The target is a bacterial WG repeat-containing protein. Its binding site spans strands, loops and short helices, mixing aromatic side chains with acidic ones.

The target's sequence: MFDFSAEIKSFHSLGNVLLNTNISVYLAEMYADHCVEYKEYLLPDASKRFAYVLDDTLTISTESDGNIFSIGCNQNYKGLYKNLLYAGQEIGEIKKLTYRQRIFNGSIIIDEDFGFLFILPSPFDEIADSIDSIPSDLKLNEIYIGDYSFWDPCK

The starting binder, an 87-residue minibinder with three helices: NRPRTAEELEKELDETKAQVRALFRVRKTENEEDRQHLIRIYEMFIEIFENLLSEMENNGDVTEELKQEAKNLLKQAKQMLEVAESK

The predicted pose of the binder on its target:
């Protein structure tokens, strides 16, 4: 059962949806009980990625075979990461509550946890190289979980 | 084979950006095939952004803001390719 207040667990789960599970496990419940927006992305090598947006709150991203590789949420989501961080939080507060913030691919990795990120909104997703160049009152409205360890230049 | 309009170029840039952002996978640590696959995908994204920039430079209706967006996305794709190659 989807839960928009569930704890955000890096590398594992968001909204009671599990990474590395097939979307088929969730299809019946999502279309029966939620408003679903379905999106397709065609990559340059002709492979596809899919996204299922539930109630304008939860986004489930899958590979072409239905494997869930990423799960995200926006400010309508009420659950917390480590009882501290949430979608819609100001960057200044995030900086006070955490010891390191690094920018990769338009996203912010917190405390070297490459299973959790905040999305930087436009235009900062394109231009920001350092957290210190971003206004401290900017709200980060989107969180994603997945396995982003590929981005880590340190093994 | 006509030159694309500024609107068509912006649409393709937006679609390509969405594809890059949707590529929020794959750990290089799983195996060499996964790493090579990511290298190829980033190489293809880089080519797409370079072609878009070339067409944008030849279109007087493209804003400097849109050109800069494409340049920033190209820089990000090159950074990710460098990461993939260093693994």
């Amino acid at each position: 059962m989807f839960d928009f207040s569930a704890e955000i667990k890096s590398f594992h789960s968001l909204g009671n949806v599990l990474l590395n599970t097939n979307i088929s496990v969730y299809l019946a419940e999502m279309y029966a009980d939620h408003c679903v927006e379905y999106k397709e992305y065609l990559l340059p090598d002709a492979s596809k990625r899919f996204a299922y947006v539930l109630d304008d709150t939860l986004t489930i991203s899958t590979e072409s075979d239905g494997n869930i590789f990423s799960i995200g949420c926006n400010q309508n989501y009420k659950g917390l990461y480590k009882n501290l961080l949430y979608a819609g939080q100001e960057i200044g507060e995030i900086k006070k509550l955490t010891y390191r913030q690094r920018i990769f691919n338009g996203s912010i990795i917190i405390d070297e946890d490459f299973g959790f990120l905040f999305i930087l909104p436009s235009p900062f997703d394109e231009i920001a190289d350092s957290i210190d160049s971003i206004p401290s009152d900017l709200k980060l409205n989107e969180i994603y979980i997945g396995d982003y360890s590929f981005w880590d230049p340190c093994k | 084979n006509r030159p694309r309009t500024a609107e068509e170029l912006e649409k393709e840039l937006d679609e390509t950006k969405a594809q890059v952002r949707a590529l929020f996978r794959v750990r290089k640590t799983e195996n060499e095939e996964d790493r090579q696959h990511l290298i190829r995908i980033y190489e293809m994204f880089i080519e797409i952004f370079e072609n878009l920039l070339s067409e944008m430079e030849n279109n007087g209706d493209v804003t400097e803001e849109l050109k800069q967006e494409a340049k920033n996305l190209l820089k990000q794709a090159k950074q990710m390719l460098e990461v993939a190659e260093s693994k």

Every structure and every change in binding described here is predicted, not measured. Each mutant is made from the best design so far, called the template, and compared with it.

Does V83A affect how the binder binds the target? It seems to: predicted binding weakens. Val83, in the binder's third helix, rests against the target's Trp151, whereas alanine only grazes nearby Phe150. The shorter side chain probably leaves part of the tryptophan ring uncovered. The template keeps valine.

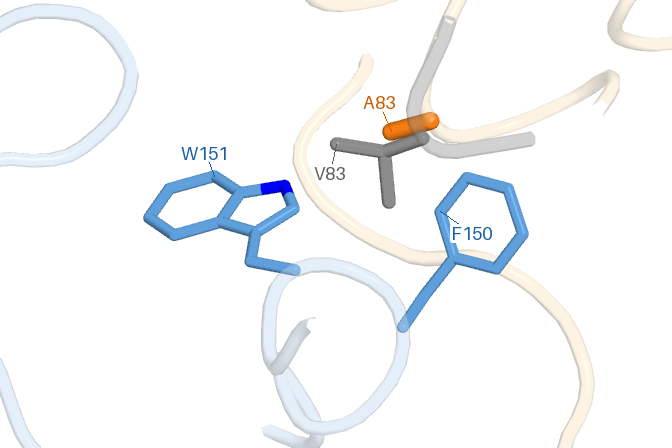
V83A beside target Phe150 and Trp151, with the old side chain gray, the new one orange and target residues blue. These views use one predicted model apiece and draw its polar contacts as dashes; only those that persist from model to model count as bonds in the text.

With K28V and H37L, would the binder hold the target more firmly? No, it is predicted to hold about as firmly as before. In the loop after the binder's first helix, Val28 trades lysine's like-charge approach to target Lys155 for contact with Phe150. In the second helix, Leu37 loses histidine's hydrogen bond to target Asp45. Gain and loss may cancel, and neither swap is kept.

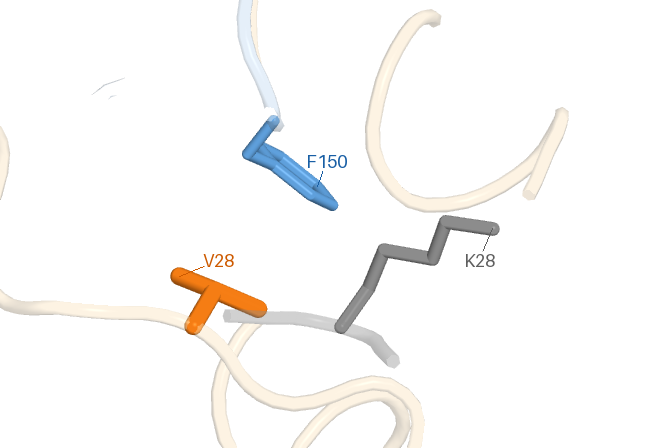
K28V near target Phe150, with the old binder laid onto the new pose.

Does R21Q cost us anything? Yes, predicted binding drops. Arg21, in the binder's first helix, forms a salt bridge with target Asp125 and hydrogen-bonds to its backbone. Glutamine is shorter and uncharged, so it cannot supply that bridge, though its placement is too uncertain to say what it does instead. Arginine stays.

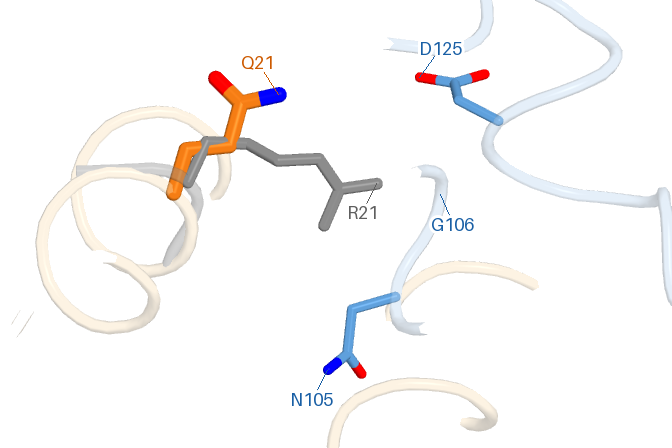
R21Q with target Asn105, Gly106 and Asp125.

Does T29V make a difference to binding? It seems to: modelled binding improves. The binder's loop residue Thr29 has no steady partner, while valine lies against target Phe150. Replacing a hydroxyl with a methyl plausibly suits that aromatic face. Binder Phe24 also gains contact with target Phe104 and Leu117, although binder Ala22 leaves target Tyr41. This mutant becomes the template.

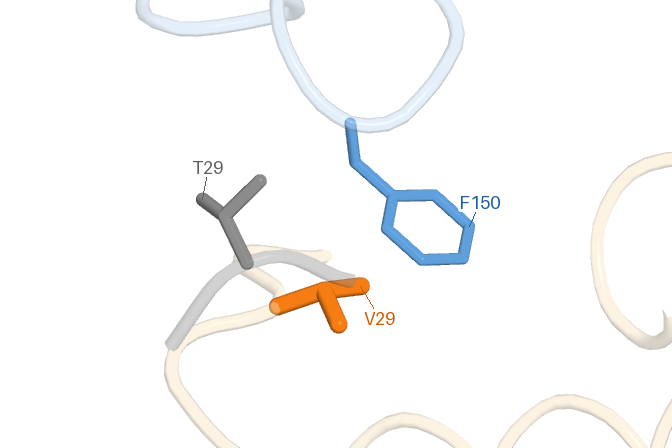
T29V near target Phe150, with the old binder laid onto the new pose.

Would R35W with I41K give a firmer hold? No, the predicted hold is less firm. Both sit in the binder's second helix. Trp35 meets target Phe150 as arginine does, and Lys41 keeps isoleucine's contact with target Asp45 while adding Pro44. Confining a charged lysine without a salt bridge may be costly, but the contacts do not settle which swap matters. Both are dropped.

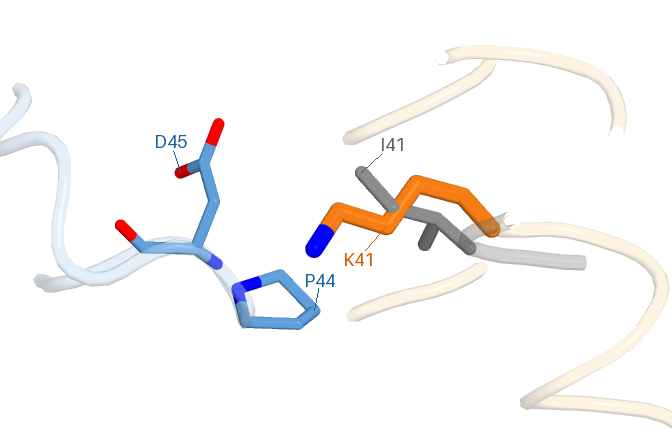
I41K beside target Pro44 and Asp45.

Is there a cost to V29M with N72F? No, computed binding holds about level. Met29 preserves the binder loop's contact with target Phe150. In the third helix, Phe72 spreads along target Glu126 through Asp129, where asparagine meets only Glu126, but binder Gln76 loses its hydrogen bonds to the target backbone. The wider contact may merely offset that loss. The template is unchanged.

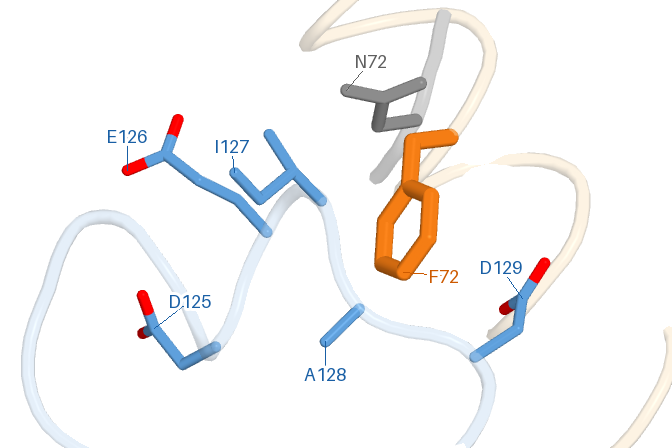
N72F along target Asp125 through Asp129.

Does R35L affect binding? It doesn't appear to in the prediction. Arginine and leucine at this second-helix position both lean on target Phe150, suggesting that the ring needs only a stretch of hydrocarbon here, with or without a charge. The template retains Arg35.

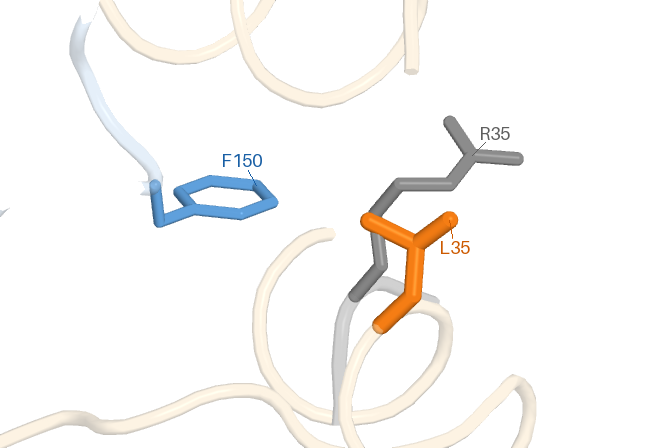
R35L beside target Phe150.

Given F24H and H37R, would the binder grip more firmly? No, the expected grip is much the same. Phe24, in the binder's first helix, nestles among target Phe104, Asn105, Leu117 and Trp151; histidine instead hydrogen-bonds to Asn105 and Ser107. Binder Arg37 turns a glancing contact with target Asp45 into a salt bridge and bonds to Ser47, but approaches the target's positive Arg49. Polar gains may balance lost packing and repulsion. Neither swap carries forward.

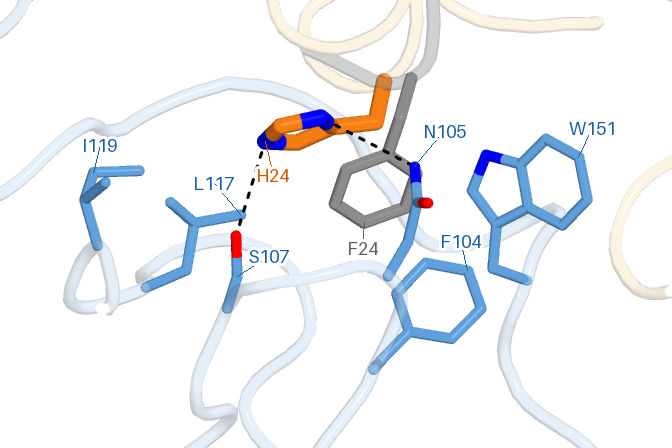
F24H among target Phe104, Asn105, Ser107, Leu117 and Trp151.

Do A22I and V29F cost us any binding? No, they bring a predicted gain. Ala22, in the binder's first helix, makes no lasting contact, whereas isoleucine reaches target Tyr41 and Phe69. Binder Phe29 sits against target Phe150, as valine does. Filling the space beside the aromatic strand residues is a plausible explanation, but neither swap is tested alone. Both enter the template.

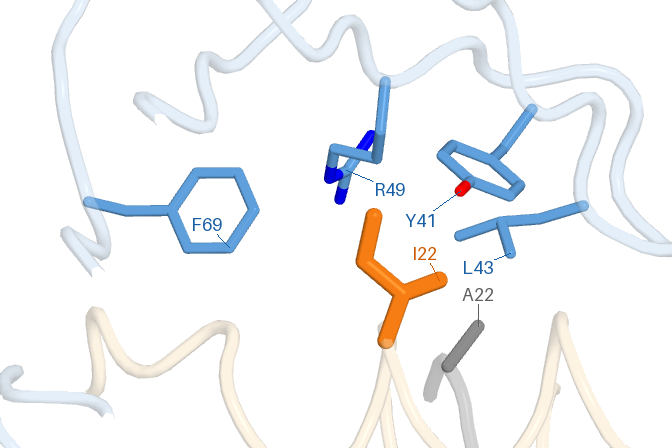
A22I with target Tyr41, Leu43, Arg49 and Phe69.

Does F24H with Y42I alter binding? Apparently not: predicted binding is about the same. This time binder His24 keeps phenylalanine's contacts with target Phe104, Asn105 and Trp151, losing Leu117. In the second helix, Ile42 only brushes target Trp151, against which tyrosine rests. This patch seems to tolerate some loosening. The template stays as it is.

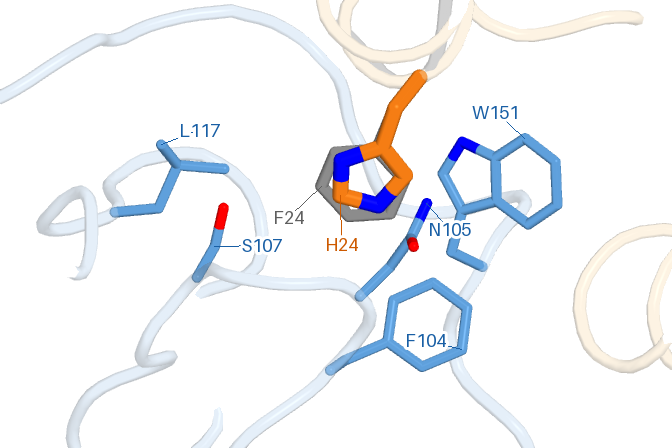
F24H with target Phe104, Asn105, Ser107, Leu117 and Trp151.

Would a binder carrying I41V and K87F hold on more firmly? No, far less firmly, by prediction. Val41 still touches target Asp45. At the binder's C-terminus, Lys87 hydrogen-bonds to the backbone of target Phe150, Asp152 and Lys155; phenylalanine, with no side-chain donor, keeps only the packing against Phe150. Binder Phe24 and Leu38 also lose target Trp151. The terminal bonds may steady this whole region, though the swaps cannot be judged separately. Both are discarded.

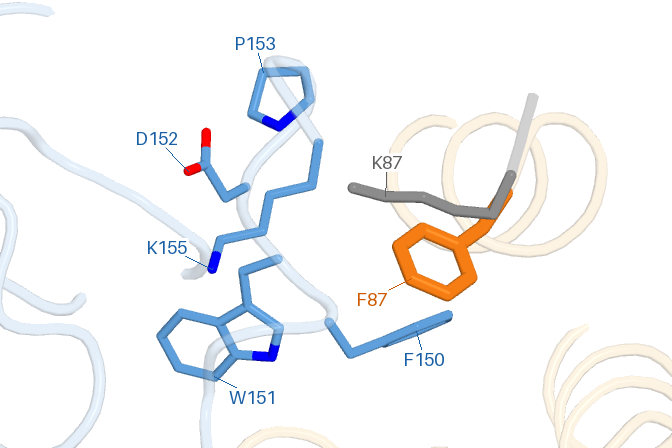
K87F beside target Phe150, Trp151, Asp152, Pro153 and Lys155.

Do we give up anything with Q19M and I41S? Yes, modelled binding falls. In the binder's first helix, Met19 keeps contact with target Leu43 but lacks glutamine's hydrogen bond to the Leu42 backbone. The binder's small Ser41 no longer stays against target Asp45. Either loss could loosen this edge of the site, and the template takes neither swap.

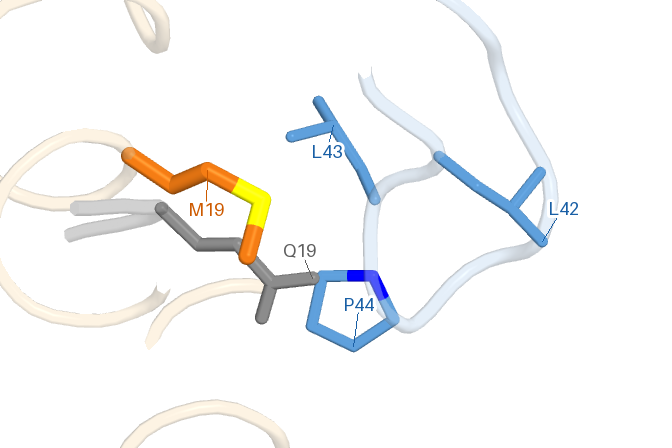
Q19M beside target Leu42, Leu43 and Pro44.

Do V26G and F29V affect how the binder binds? They seem to: predicted binding improves greatly. The direct contacts of these loop positions explain little: residue 26 only skims the target before and after, and residue 29 stays on target Phe150. Elsewhere, binder Lys28 gains a salt bridge to target Asp147, and binder Ile22 reaches target Arg49. Glycine's backbone freedom, the smaller residue at 29, or both may let the loop settle better. This mutant is now the template.

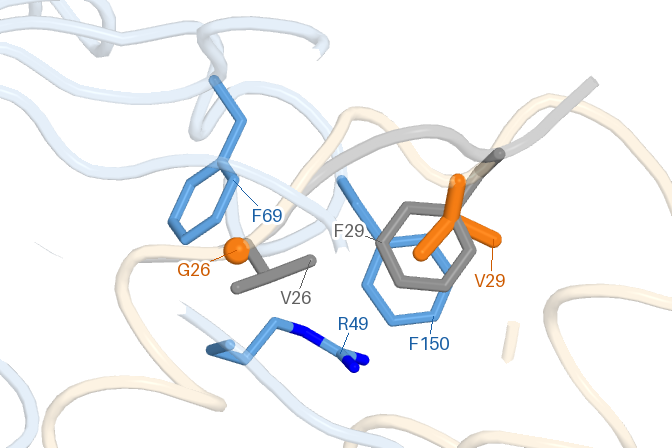
V26G and F29V with target Arg49, Phe69 and Phe150.

With I22F and F24E, would the hold be firmer? No, it is computed to be less firm. Binder Phe22 keeps isoleucine's partners and adds target Ser61. Binder Glu24 hydrogen-bonds to target Asn105 but gives up packing against Phe104 and Trp151. Since histidine is tolerated at 24, a negative charge among these rings may be the trouble, although bulk at 22 could contribute. Neither swap is kept.

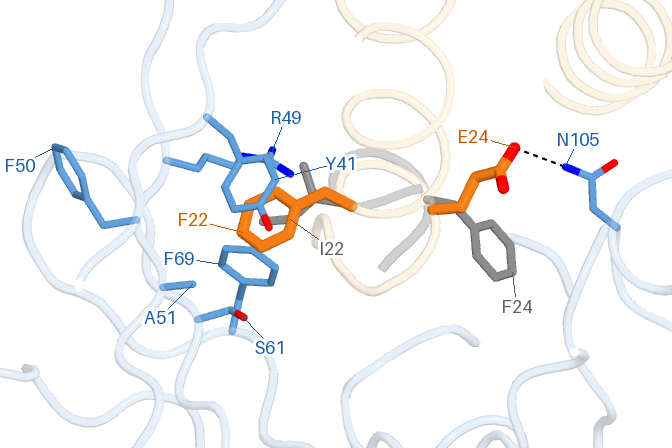
I22F and F24E with target Tyr41, Arg49, Ser61, Phe69 and Asn105.

Does L38F come at a cost? Yes, predicted binding declines. Leu38, in the binder's second helix, touches both Phe150 and Trp151 of the target, while phenylalanine keeps only Trp151. A flat, rigid ring probably fits this pair less well than branched leucine, which remains in the template.

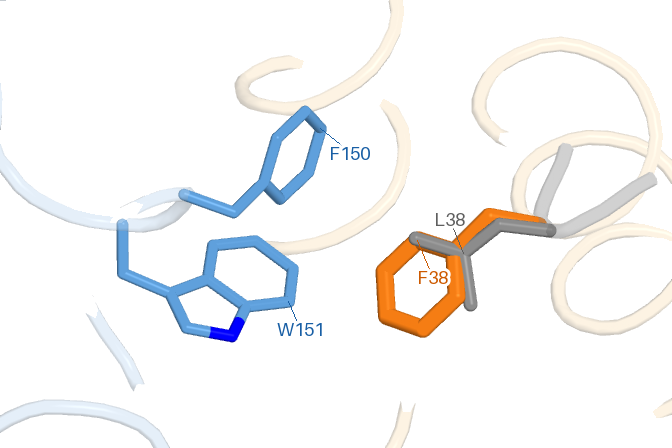
L38F beside target Phe150 and Trp151.

Does Q76K change binding? It seems to: computed binding weakens. Gln76, in the binder's third helix, hydrogen-bonds to the backbone of target Asp125. Lysine stays against target Glu126 but loses that bond, and binder Arg21 loses its hydrogen bonds to target Asn105 and Asp125. Even beside acidic residues, bonding geometry seems to count for more than added positive charge. Glutamine stays.

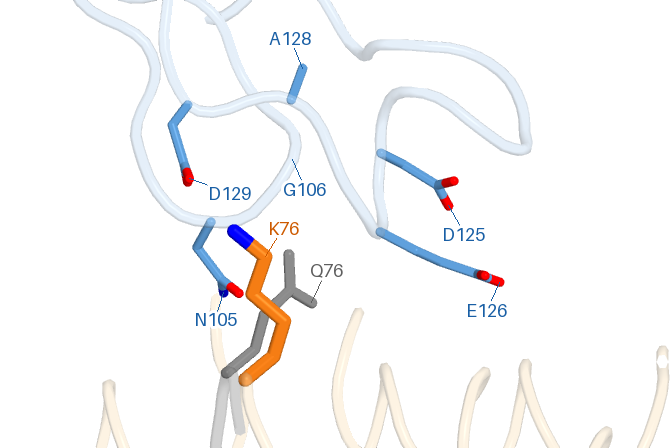
Q76K with target Asn105, Asp125, Glu126 and Asp129.

Would R25W make the binder hold more firmly? No, it is expected to hold less firmly. Arg25, in the binder's first helix, lies against target Leu117, Tyr144 and Tyr148. Tryptophan keeps these and adds Phe69 and Ile119, while binder Lys17 loses its packing against target Glu126. The contacts do not readily explain the decline. The template keeps arginine.

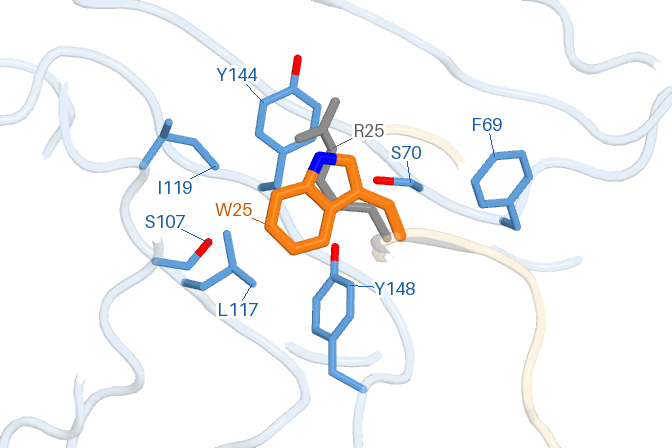
R25W among target Phe69, Leu117, Ile119, Tyr144 and Tyr148.

Does A18I cost us anything? No, predicted binding stays about level. Alanine at this first-helix position already touches target Tyr41, and isoleucine finds no further partner. Nearby, target Phe69 exchanges contact with binder Ile22 for binder Arg27. The extra bulk seems to offer no net benefit, and alanine stays.

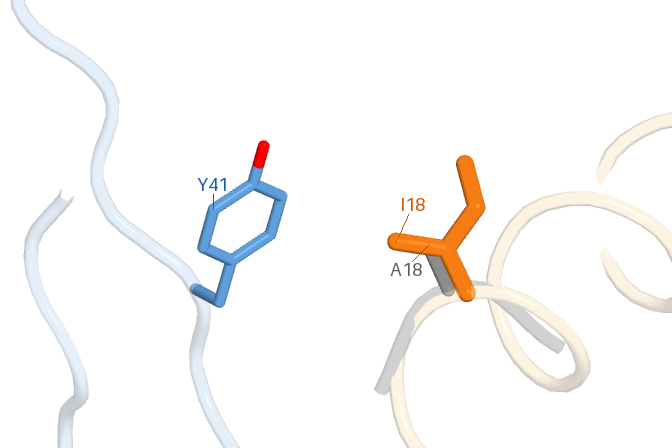
A18I beside target Tyr41.

The best design overall is the template reached with V26G and F29V. It differs from the start by A22I, V26G and T29V, and is predicted to bind far better, with a confidently modelled interface.

Its sequence: NRPRTAEELEKELDETKAQVRILFRGRKVENEEDRQHLIRIYEMFIEIFENLLSEMENNGDVTEELKQEAKNLLKQAKQMLEVAESK

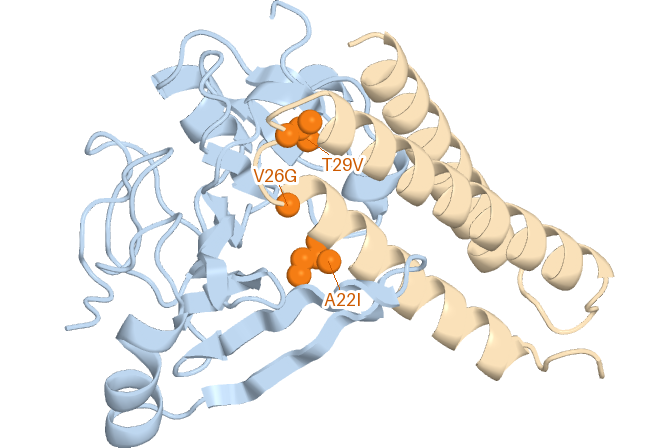
The final complex, with the target pale blue, the binder pale orange and side chains that differ from the start as orange spheres.

Around the target's Phe150 and Trp151, the predictions favor branched nonpolar binder residues: valine over threonine at 29, leucine over phenylalanine at 38, and valine over alanine at 83. They also favor Ile22 against target Tyr41 and Phe69, and Gly26 in the binder's loop, though each arrives with a second swap. Binder Phe24 covers target Phe104 and Trp151; among paired swaps, histidine is tolerated there, while the mutant with glutamate fares worse.

At the polar parts of the site, the predictions favor well-placed hydrogen-bond donors, most clearly binder Arg21 and Gln76 facing target Asp125. Paired swaps also suggest keeping the binder's Gln19 and Lys87, which bond to the target backbone, and its Ile41 against target Asp45. Binder positions 18 and 35 appear more forgiving. The changes to avoid are those that remove these donors, shorten the side chain at 83, or put large rings at 25 and 38, where more bulk brings weaker predicted binding.